Editing an antibody against SepF

The target was the archaeal cell division protein SepF.

Target sequence: MGLFGKKKHDPILAGEGWVEDYGQKKDGRPVFKIYKLSEVDQVAEVLDFVVKGNIAIVNYSPLKFRNEFELKYAVSKFKRGIEGRGDIAALKGNYLVITGRGAVIARNPKTP

Starting antibody variable domains, numbered sequentially along each chain: VH: DVQLQESGPSLVKPSQTLSLTCSVTGDSITSRSWSWIRKFPGNRLEYMGFVQYSGYTSYNPSLKSRISITRDTSKNQYYLDLNSVTTEDTATYYCANGGGDYWGQGTLVTVSA VL: DIVLTQSPATLSVTPGNSVSLSCRASQSIDPFLHWYQQKSHESPRLLIKYANQLESGIPSRFSGSGSGTDFTLSINSVETEDFGMYFCQQTLGPNKTFGGGTKLEIK

Here is the predicted structure of the unmutated complex.
Amino acid sequence: MGLFGKKKHDPILAGEGWVEDYGQKKDGRPVFKIYKLSEVDQVAEVLDFVVKGNIAIVNYSPLKFRNEFELKYAVSKFKRGIEGRGDIAALKGNYLVITGRGAVIARNPKTP
Amino acid sequence: DVQLQESGPSLVKPSQTLSLTCSVTGDSITSRSWSWIRKFPGNRLEYMGFVQYSGYTSYNPSLKSRISITRDTSKNQYYLDLNSVTTEDTATYYCANGGGDYWGQGTLVTVSA
Amino acid sequence: DIVLTQSPATLSVTPGNSVSLSCRASQSIDPFLHWYQQKSHESPRLLIKYANQLESGIPSRFSGSGSGTDFTLSINSVETEDFGMYFCQQTLGPNKTFGGGTKLEIK
Repeated sequence: MGLFGKKKHDPILAGEGWVEDYGQKKDGRPVFKIYKLSEVDQVAEVLDFVVKGNIAIVNYSPLKFRNEFELKYAVSKFKRGIEGRGDIAALKGNYLVITGRGAVIARNPKTP
Repeated sequence: DVQLQESGPSLVKPSQTLSLTCSVTGDSITSRSWSWIRKFPGNRLEYMGFVQYSGYTSYNPSLKSRISITRDTSKNQYYLDLNSVTTEDTATYYCANGGGDYWGQGTLVTVSA
Repeated sequence: DIVLTQSPATLSVTPGNSVSLSCRASQSIDPFLHWYQQKSHESPRLLIKYANQLESGIPSRFSGSGSGTDFTLSINSVETEDFGMYFCQQTLGPNKTFGGGTKLEIK
């Protein structure tokens, strides 16, 4: 597992959840956290977590069921928030994997 | 039929803490994010922050040292605390859901000695 | 912070005429721009979300357009109930800033 667990013109860090219980580094290891995404406003929480070098696994079934157009907007926010600094991939079963700096997602070219 | 209602004092003295309550009916506060917004004299709106159903909060950076947004899920209420107020905090305070489609009626809070 | 600049500050119009209200952002924010109306002694009312999506129950004479940094609220054939304040809001970031507003008033 990768790197572990929060100014003025800093383009990277939008929020600082990095002092929170569940987002703190442990032994220098990155933390994996599973989120259920039910509304667009949760994107900020997930981005705060991943910009610290952690990895989010996001089940977006709740938002897709409630409002599929807002799911597209949430994905757009994820992409813009990690632009140039992380990676995002869709998995089967309505999941996203979102990483910050120091991790990339290897992809099989034959399947998304 | 979601309804929001602000309550709290209409007059607060400088240096004190302004404390407001938003009571929500017709929906559970654990189903959405919830915001505080204020309107100053002169019709300027300022976004203050939100709380998620998870307890995650995000605050306007200009207020971050003074603001706290909390909730009590058993009462279906969420709260604003604004510390160390000055006359510049005189405004009408609104609660709203994160999507902005439901708003309270607003409550005027005057900060005066 | 993302700054939204609304112009004009005041717009005087005779009912029946059409108007356009401008909102400009300090950085690209599309589609995360929303429009609100606020009449005297009322709470804000969501008109348009995501730049161009008319909210349910809002008259079709309201429309939104624009992308990137430049956004417009259009009101075709202004009616007497349309007078009041209009605000844009961005929600790209978690600090959901508002513009300074445009007052729409009877000429």

All structures and binding effects described here were inferred by computation rather than measured.

The first design changed Y to H at heavy-chain position 56. The tyrosine lay against target A44, E45 and D48 and hydrogen-bonded to D48. With this edit, the modelled complex appeared far less stable than the starting one. The antibody shifted, and histidine kept only the contact with E45. The smaller ring probably could not span this stretch of helix, and tyrosine stayed.

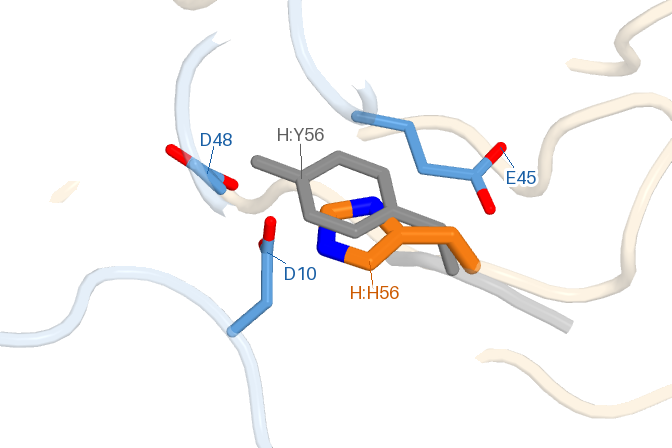
Heavy-chain Y to H at position 56, with the old side chain gray, the new one orange, and target D10, E45 and D48 blue. Each close-up shows one of several predicted models, with close polar atoms joined by dashes; the discussion ignores those that don't recur across predictions.

The next design combined F to M at heavy-chain position 50 with Y to I at light-chain position 50. The phenylalanine grazed target D41 and A44, while the tyrosine rested on target E70 and Y73. Predicted affinity fell steeply, and both edits were dropped. The antibody could not be placed reliably. Losing aromatic surface may have mattered, but neither edit could be singled out.

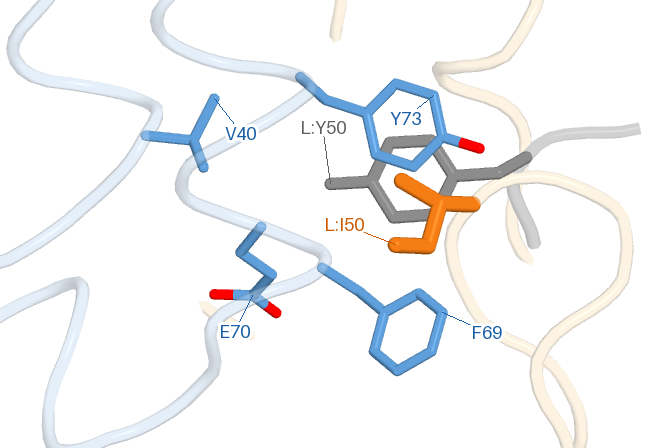
Light-chain Y to I at position 50, with target V40, F69, E70 and Y73.

Q to K at heavy-chain position 52 replaced a glutamine that touched target D41 and Q42 and hydrogen-bonded to the D41 backbone. The edit was predicted to be a large setback and was discarded. No dependable binding arrangement emerged. Although the nearby surface was acidic, a long, charged lysine may have been hard to accommodate there.

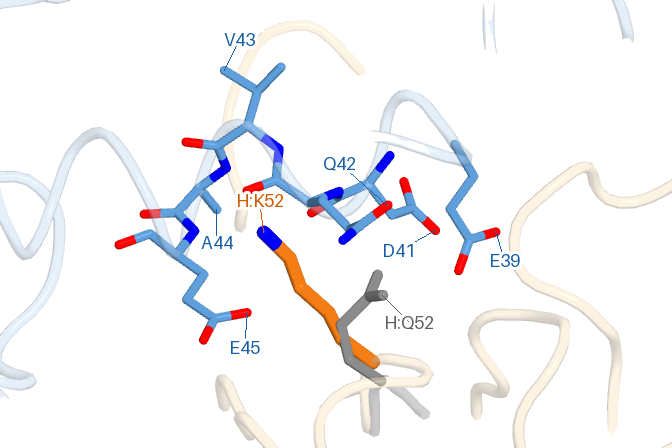
Heavy-chain Q to K at position 52, overlaid on the earlier pose beside target D41, Q42 and E45.

S to Y at heavy-chain position 54 came with S to W at light-chain position 28. The heavy-chain serine hydrogen-bonded to target E45, and the light-chain serine's backbone to target R80. The prediction was a much worse binder, so the starting design stood. Its placement was too uncertain to assign contacts, though either large ring could have crowded a site that suited serine.

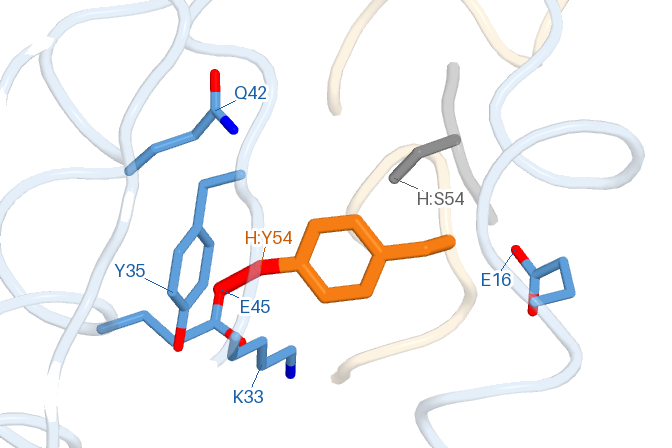
Heavy-chain S to Y at position 54, with target Y35, Q42 and E45.

Another design made two heavy-chain edits, Y to S at position 53 and Y to W at position 56. The first tyrosine lay against target Q42 and hydrogen-bonded to it and to the target K36 backbone. The second covered target A44, E45 and D48, with a hydrogen bond to D48. The computed outcome was a gain, and this became the best design so far, with both edits carried forward.

Serine only brushed Q42, while tryptophan covered the same helical patch, without the hydrogen bond, and also reached target A14. As the antibody shifted, heavy-chain S33 gained a hydrogen bond to target E39, light-chain K49 a salt bridge to target E70, and light-chain L92 a backbone hydrogen bond to target K77. Heavy-chain Q52 lost its packing against target D41. The broader ring, the room freed by serine, or both may have allowed a better fit.

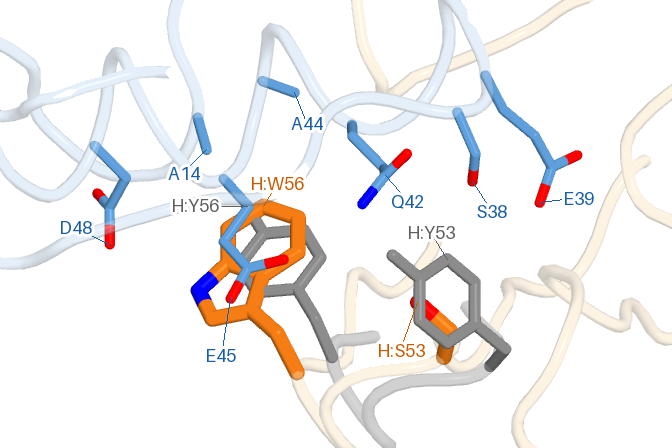
Heavy-chain Y to W at position 56 and Y to S at position 53, with target A14, Q42, A44, E45 and D48.

S to T at heavy-chain position 31 was paired with P to S at light-chain position 94. The serine skimmed target S38 and E39, and the proline sat against target L13, A14 and A44. The predicted interaction kept about the strength of the best design so far, and neither edit was retained. In a shifted pose, threonine made no lasting contact, the new serine grazed A44, and light-chain K49 lost its salt bridge. The contacts did not explain why these losses cost so little.

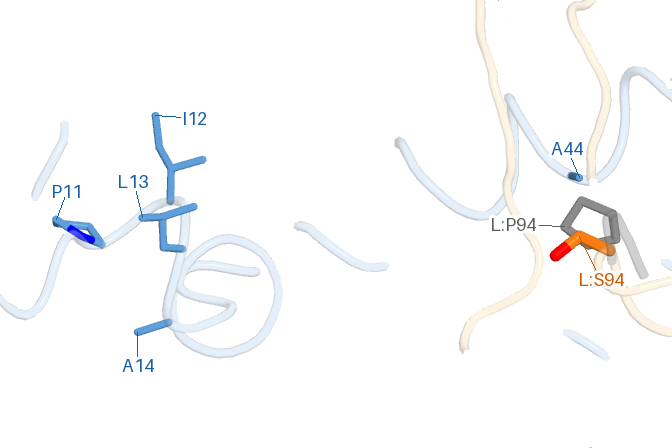
Light-chain P to S at position 94, with target L13, A14 and A44.

S to K at heavy-chain position 53 replaced the serine that brushed target Q42. Carrying lysine, the modelled complex appeared about as stable as the best design so far, so serine stayed. Lysine leaned on Q42 and hydrogen-bonded to target S38, but the antibody moved and heavy-chain S33 lost a hydrogen bond to target E39. The gains and the loss may have cancelled.

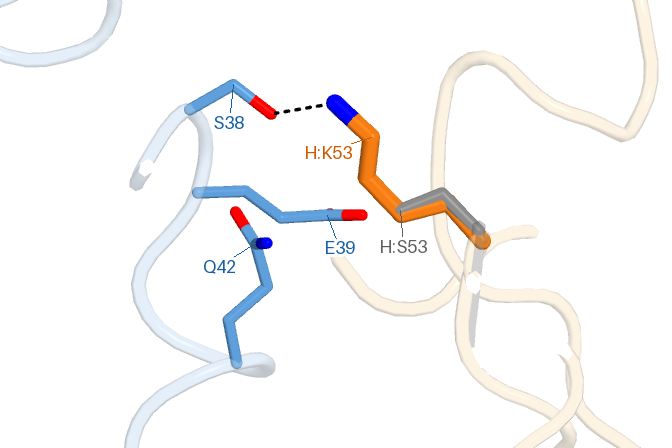
Heavy-chain S to K at position 53, with target S38, E39 and Q42.

The next design joined Q to K at heavy-chain position 52 with L to A at light-chain position 92. The glutamine touched target Q42 and bonded to the target D41 backbone. The leucine lay against target R80, with its backbone bonded to target K77. Predicted affinity dropped sharply, and the pair was rejected. No trustworthy pose was found. Lysine was the likelier cause, having done the same alone, and the alanine's effect remained unknown.

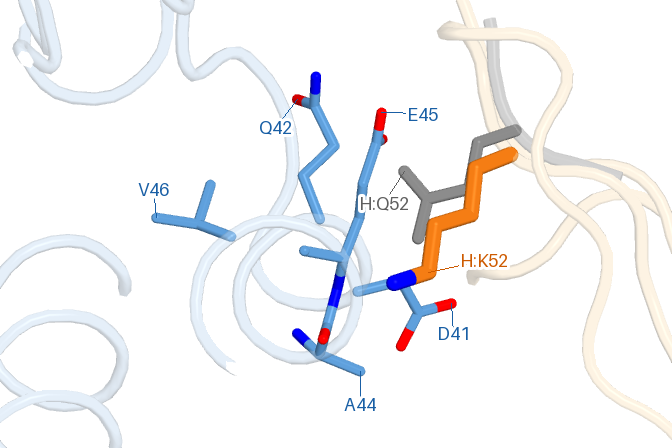
Heavy-chain Q to K at position 52, overlaid on the earlier pose beside target D41, Q42, A44 and E45.

S to V at heavy-chain position 54 accompanied P to A at light-chain position 31. The serine hydrogen-bonded to target E45, and the proline rested on target Y73. Together the edits were a predicted setback and were not kept. Valine only grazed E45 and alanine had no steady contact, although light-chain D30 gained a salt bridge to target R80. Removing the hydroxyl that bonded to E45 was a plausible cost, but valine was not tested alone.

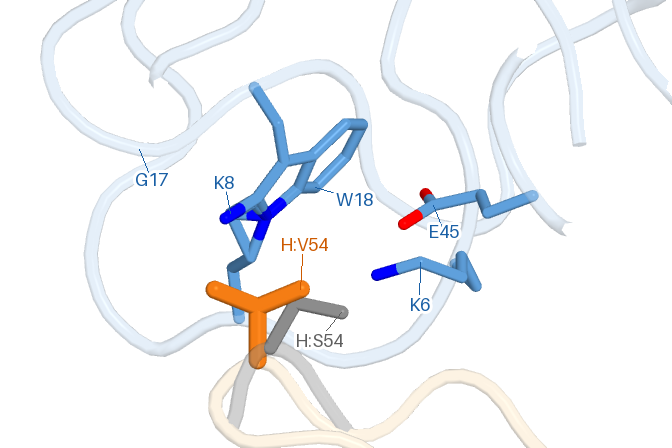
Heavy-chain S to V at position 54, with target G17, W18 and E45.

L to M at light-chain position 92 exchanged the leucine that contacted target R80 and K77. Computation suggested a neutral change, and leucine remained. Methionine still lay against R80, while the pose shifted and the backbone hydrogen bond to K77 disappeared. Another sizeable nonpolar side chain was apparently enough alongside the arginine.

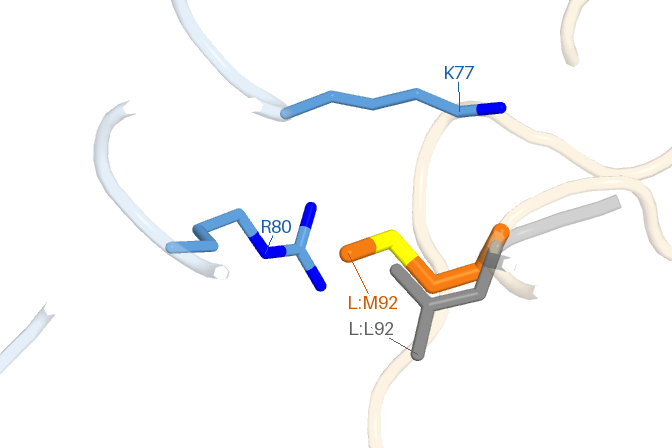
Light-chain L to M at position 92, with target K77 and R80.

R to N at heavy-chain position 32 replaced an arginine in faint contact with target E39. Against the best design so far, the predicted binding outcome was a wash, and the edit was set aside. Asparagine touched E39 just as lightly, suggesting that the positive charge had contributed little.

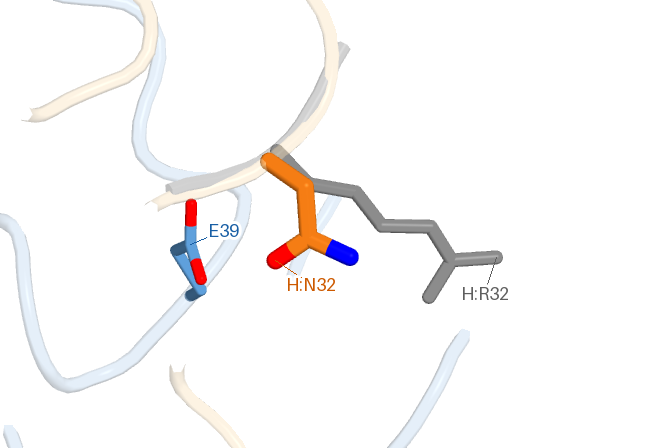
Heavy-chain R to N at position 32, with target E39.

R to N at heavy-chain position 32 was then combined with W to H at heavy-chain position 56. The arginine skimmed target E39, and the tryptophan covered target A14, A44, E45 and D48. The modelled interaction lost a great deal of strength, and both edits were dropped. The antibody adopted a different pose, with asparagine grazing target K72 and histidine finding no stable partner. Since asparagine alone had been neutral, the smaller ring at position 56 was probably responsible.

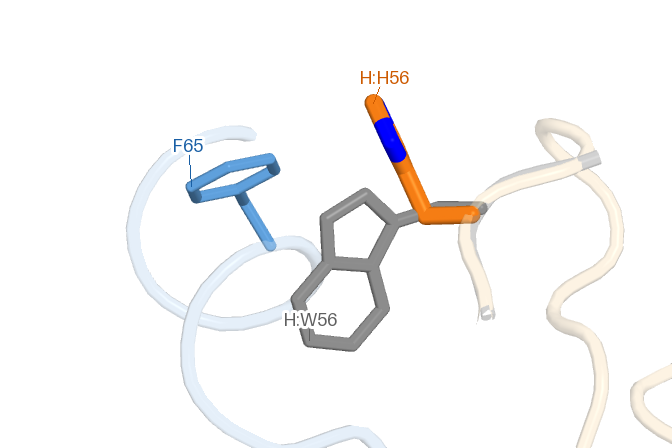
Heavy-chain W to H at position 56, with target F65.

G to S at light-chain position 93 added a side chain where glycine lightly met target P11 and I12. With serine, the computed complex seemed about as stable as the best design so far, and glycine stayed. The antibody shifted, serine made no consistent contact, and light-chain L92 lost its backbone bond to target K77. The added hydroxyl seemed to offer the interface little.

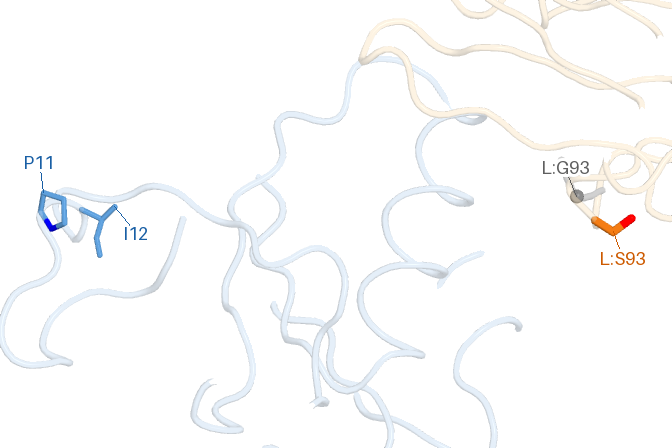
Light-chain G to S at position 93, with target P11 and I12.

P to S at light-chain position 31 replaced the proline resting on target Y73. Predicted affinity climbed, and the edit was carried forward in the new best design so far. Serine only brushed Y73, but neighbouring light-chain D30 formed a salt bridge with target R80. Removing proline's rigid ring may have let the loop bring those charges together. The same bridge had appeared with alanine here, where the accompanying heavy-chain valine may have outweighed any benefit.

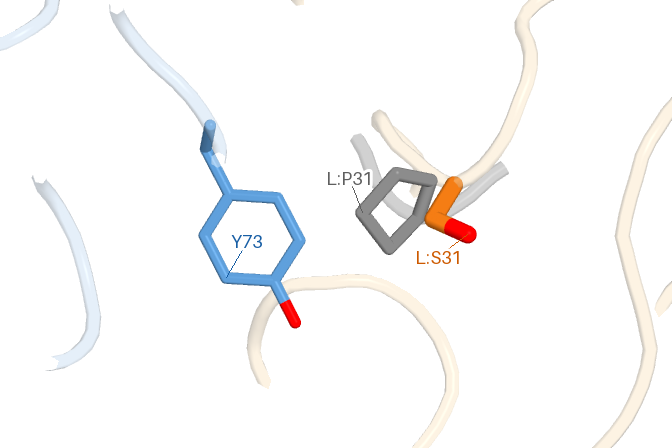
Light-chain P to S at position 31, with target Y73.

Q to T at heavy-chain position 52 shortened the residue that touched target Q42 and bonded to the target D41 backbone. The edit was predicted to be a wash and was not adopted. Threonine kept the Q42 contact and hydrogen-bonded to target E45, while heavy-chain S33 and F50 settled against D41. One polar contact apparently substituted for another.

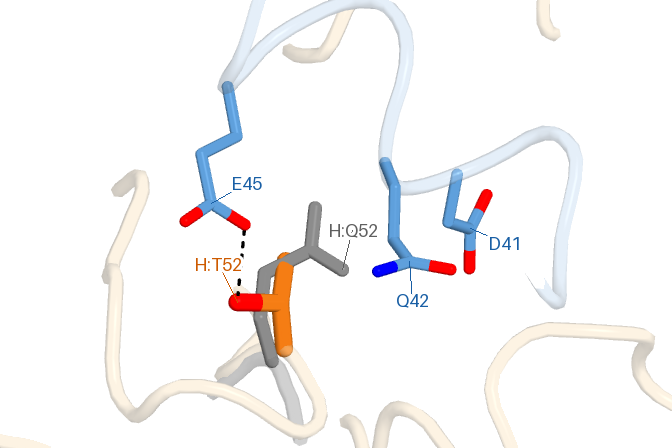
Heavy-chain Q to T at position 52, with target D41, Q42 and E45.

Q to T at light-chain position 53 replaced a glutamine that by then only skimmed target Y73. The model pointed to a neutral change, so glutamine remained. The pose adjusted and threonine lay against target F69, a contact that evidently brought little net benefit.

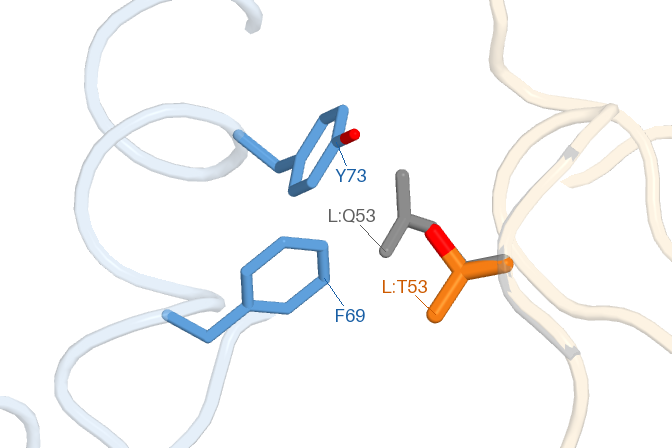
Light-chain Q to T at position 53, with target F69 and Y73.

S to L at heavy-chain position 31 came with T to V at light-chain position 91. Both old residues hydrogen-bonded through their backbones, the serine to target R66 and the threonine to target K77. Computed binding was about level with the best design so far, and neither edit was kept. Leucine merely grazed target S38, E39 and R66, and light-chain Y50 lost a hydrogen bond to target E70, with no obvious compensation. Valine preserved the K77 bond, probably because a backbone bond did not need threonine's hydroxyl.

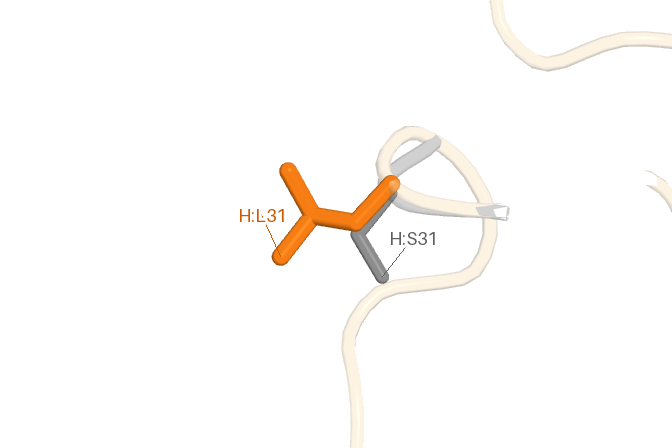
Heavy-chain S to L at position 31, with no target residue near enough to be drawn.

Another design changed F to L at heavy-chain position 50 and Q to S at heavy-chain position 52. The phenylalanine brushed target D41, while the glutamine bonded to that residue's backbone and touched target Q42. The predicted interaction roughly held its strength, and the edits were not retained. Leucine had no steady contact, serine hydrogen-bonded to target E45, and heavy-chain S33 moved against D41. Serine seemed to act as threonine had, and the aromatic ring appeared dispensable in this setting.

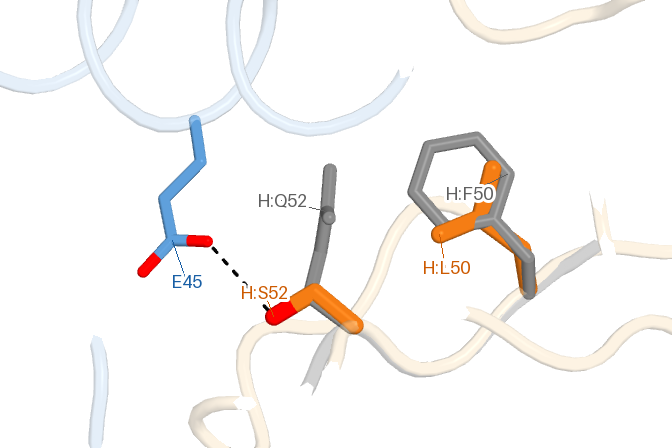
Heavy-chain Q to S at position 52 and F to L at position 50, with target E45.

The best design overall carried Y to S at heavy-chain position 53, Y to W at heavy-chain position 56 and P to S at light-chain position 31. It was predicted to bind better than the start, with a confidently modelled interface.

Final sequence: VH: DVQLQESGPSLVKPSQTLSLTCSVTGDSITSRSWSWIRKFPGNRLEYMGFVQSSGWTSYNPSLKSRISITRDTSKNQYYLDLNSVTTEDTATYYCANGGGDYWGQGTLVTVSA VL: DIVLTQSPATLSVTPGNSVSLSCRASQSIDSFLHWYQQKSHESPRLLIKYANQLESGIPSRFSGSGSGTDFTLSINSVETEDFGMYFCQQTLGPNKTFGGGTKLEIK

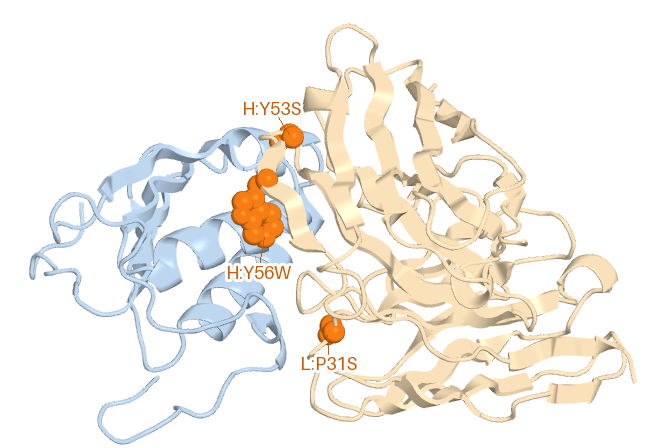
The whole final complex, with the target pale blue, the antibody pale orange and side chains that differ from the start as orange spheres.

On the acidic SepF helix running through D41 to D48, the predictions favored a large aromatic residue at heavy-chain position 56 to cover target A44, E45 and D48, best realized as tryptophan together with serine at heavy-chain position 53. Beside it they favored uncharged hydrogen-bonding side chains: glutamine, threonine or serine at heavy-chain position 52, and probably serine at heavy-chain position 54. Heavy-chain S33 and light-chain K96 held target D41 by a hydrogen bond and a salt bridge, though neither was varied.

Along target E70, Y73, K77 and R80, the favored design used the aromatic rings of light-chain F32 and Y50, backbone hydrogen bonds from light-chain S28, T91 and L92, and salt bridges from light-chain K49 to E70 and light-chain D30 to R80. Serine was preferred to proline at light-chain position 31, and leucine or methionine suited light-chain position 92. The predictions argued against histidine at heavy-chain position 56 and lysine at heavy-chain position 52, however acidic the surroundings. Less certainly, because these edits came only in pairs, they discouraged valine or tyrosine at heavy-chain position 54, tryptophan at light-chain position 28 and removal of the light-chain Y50 ring.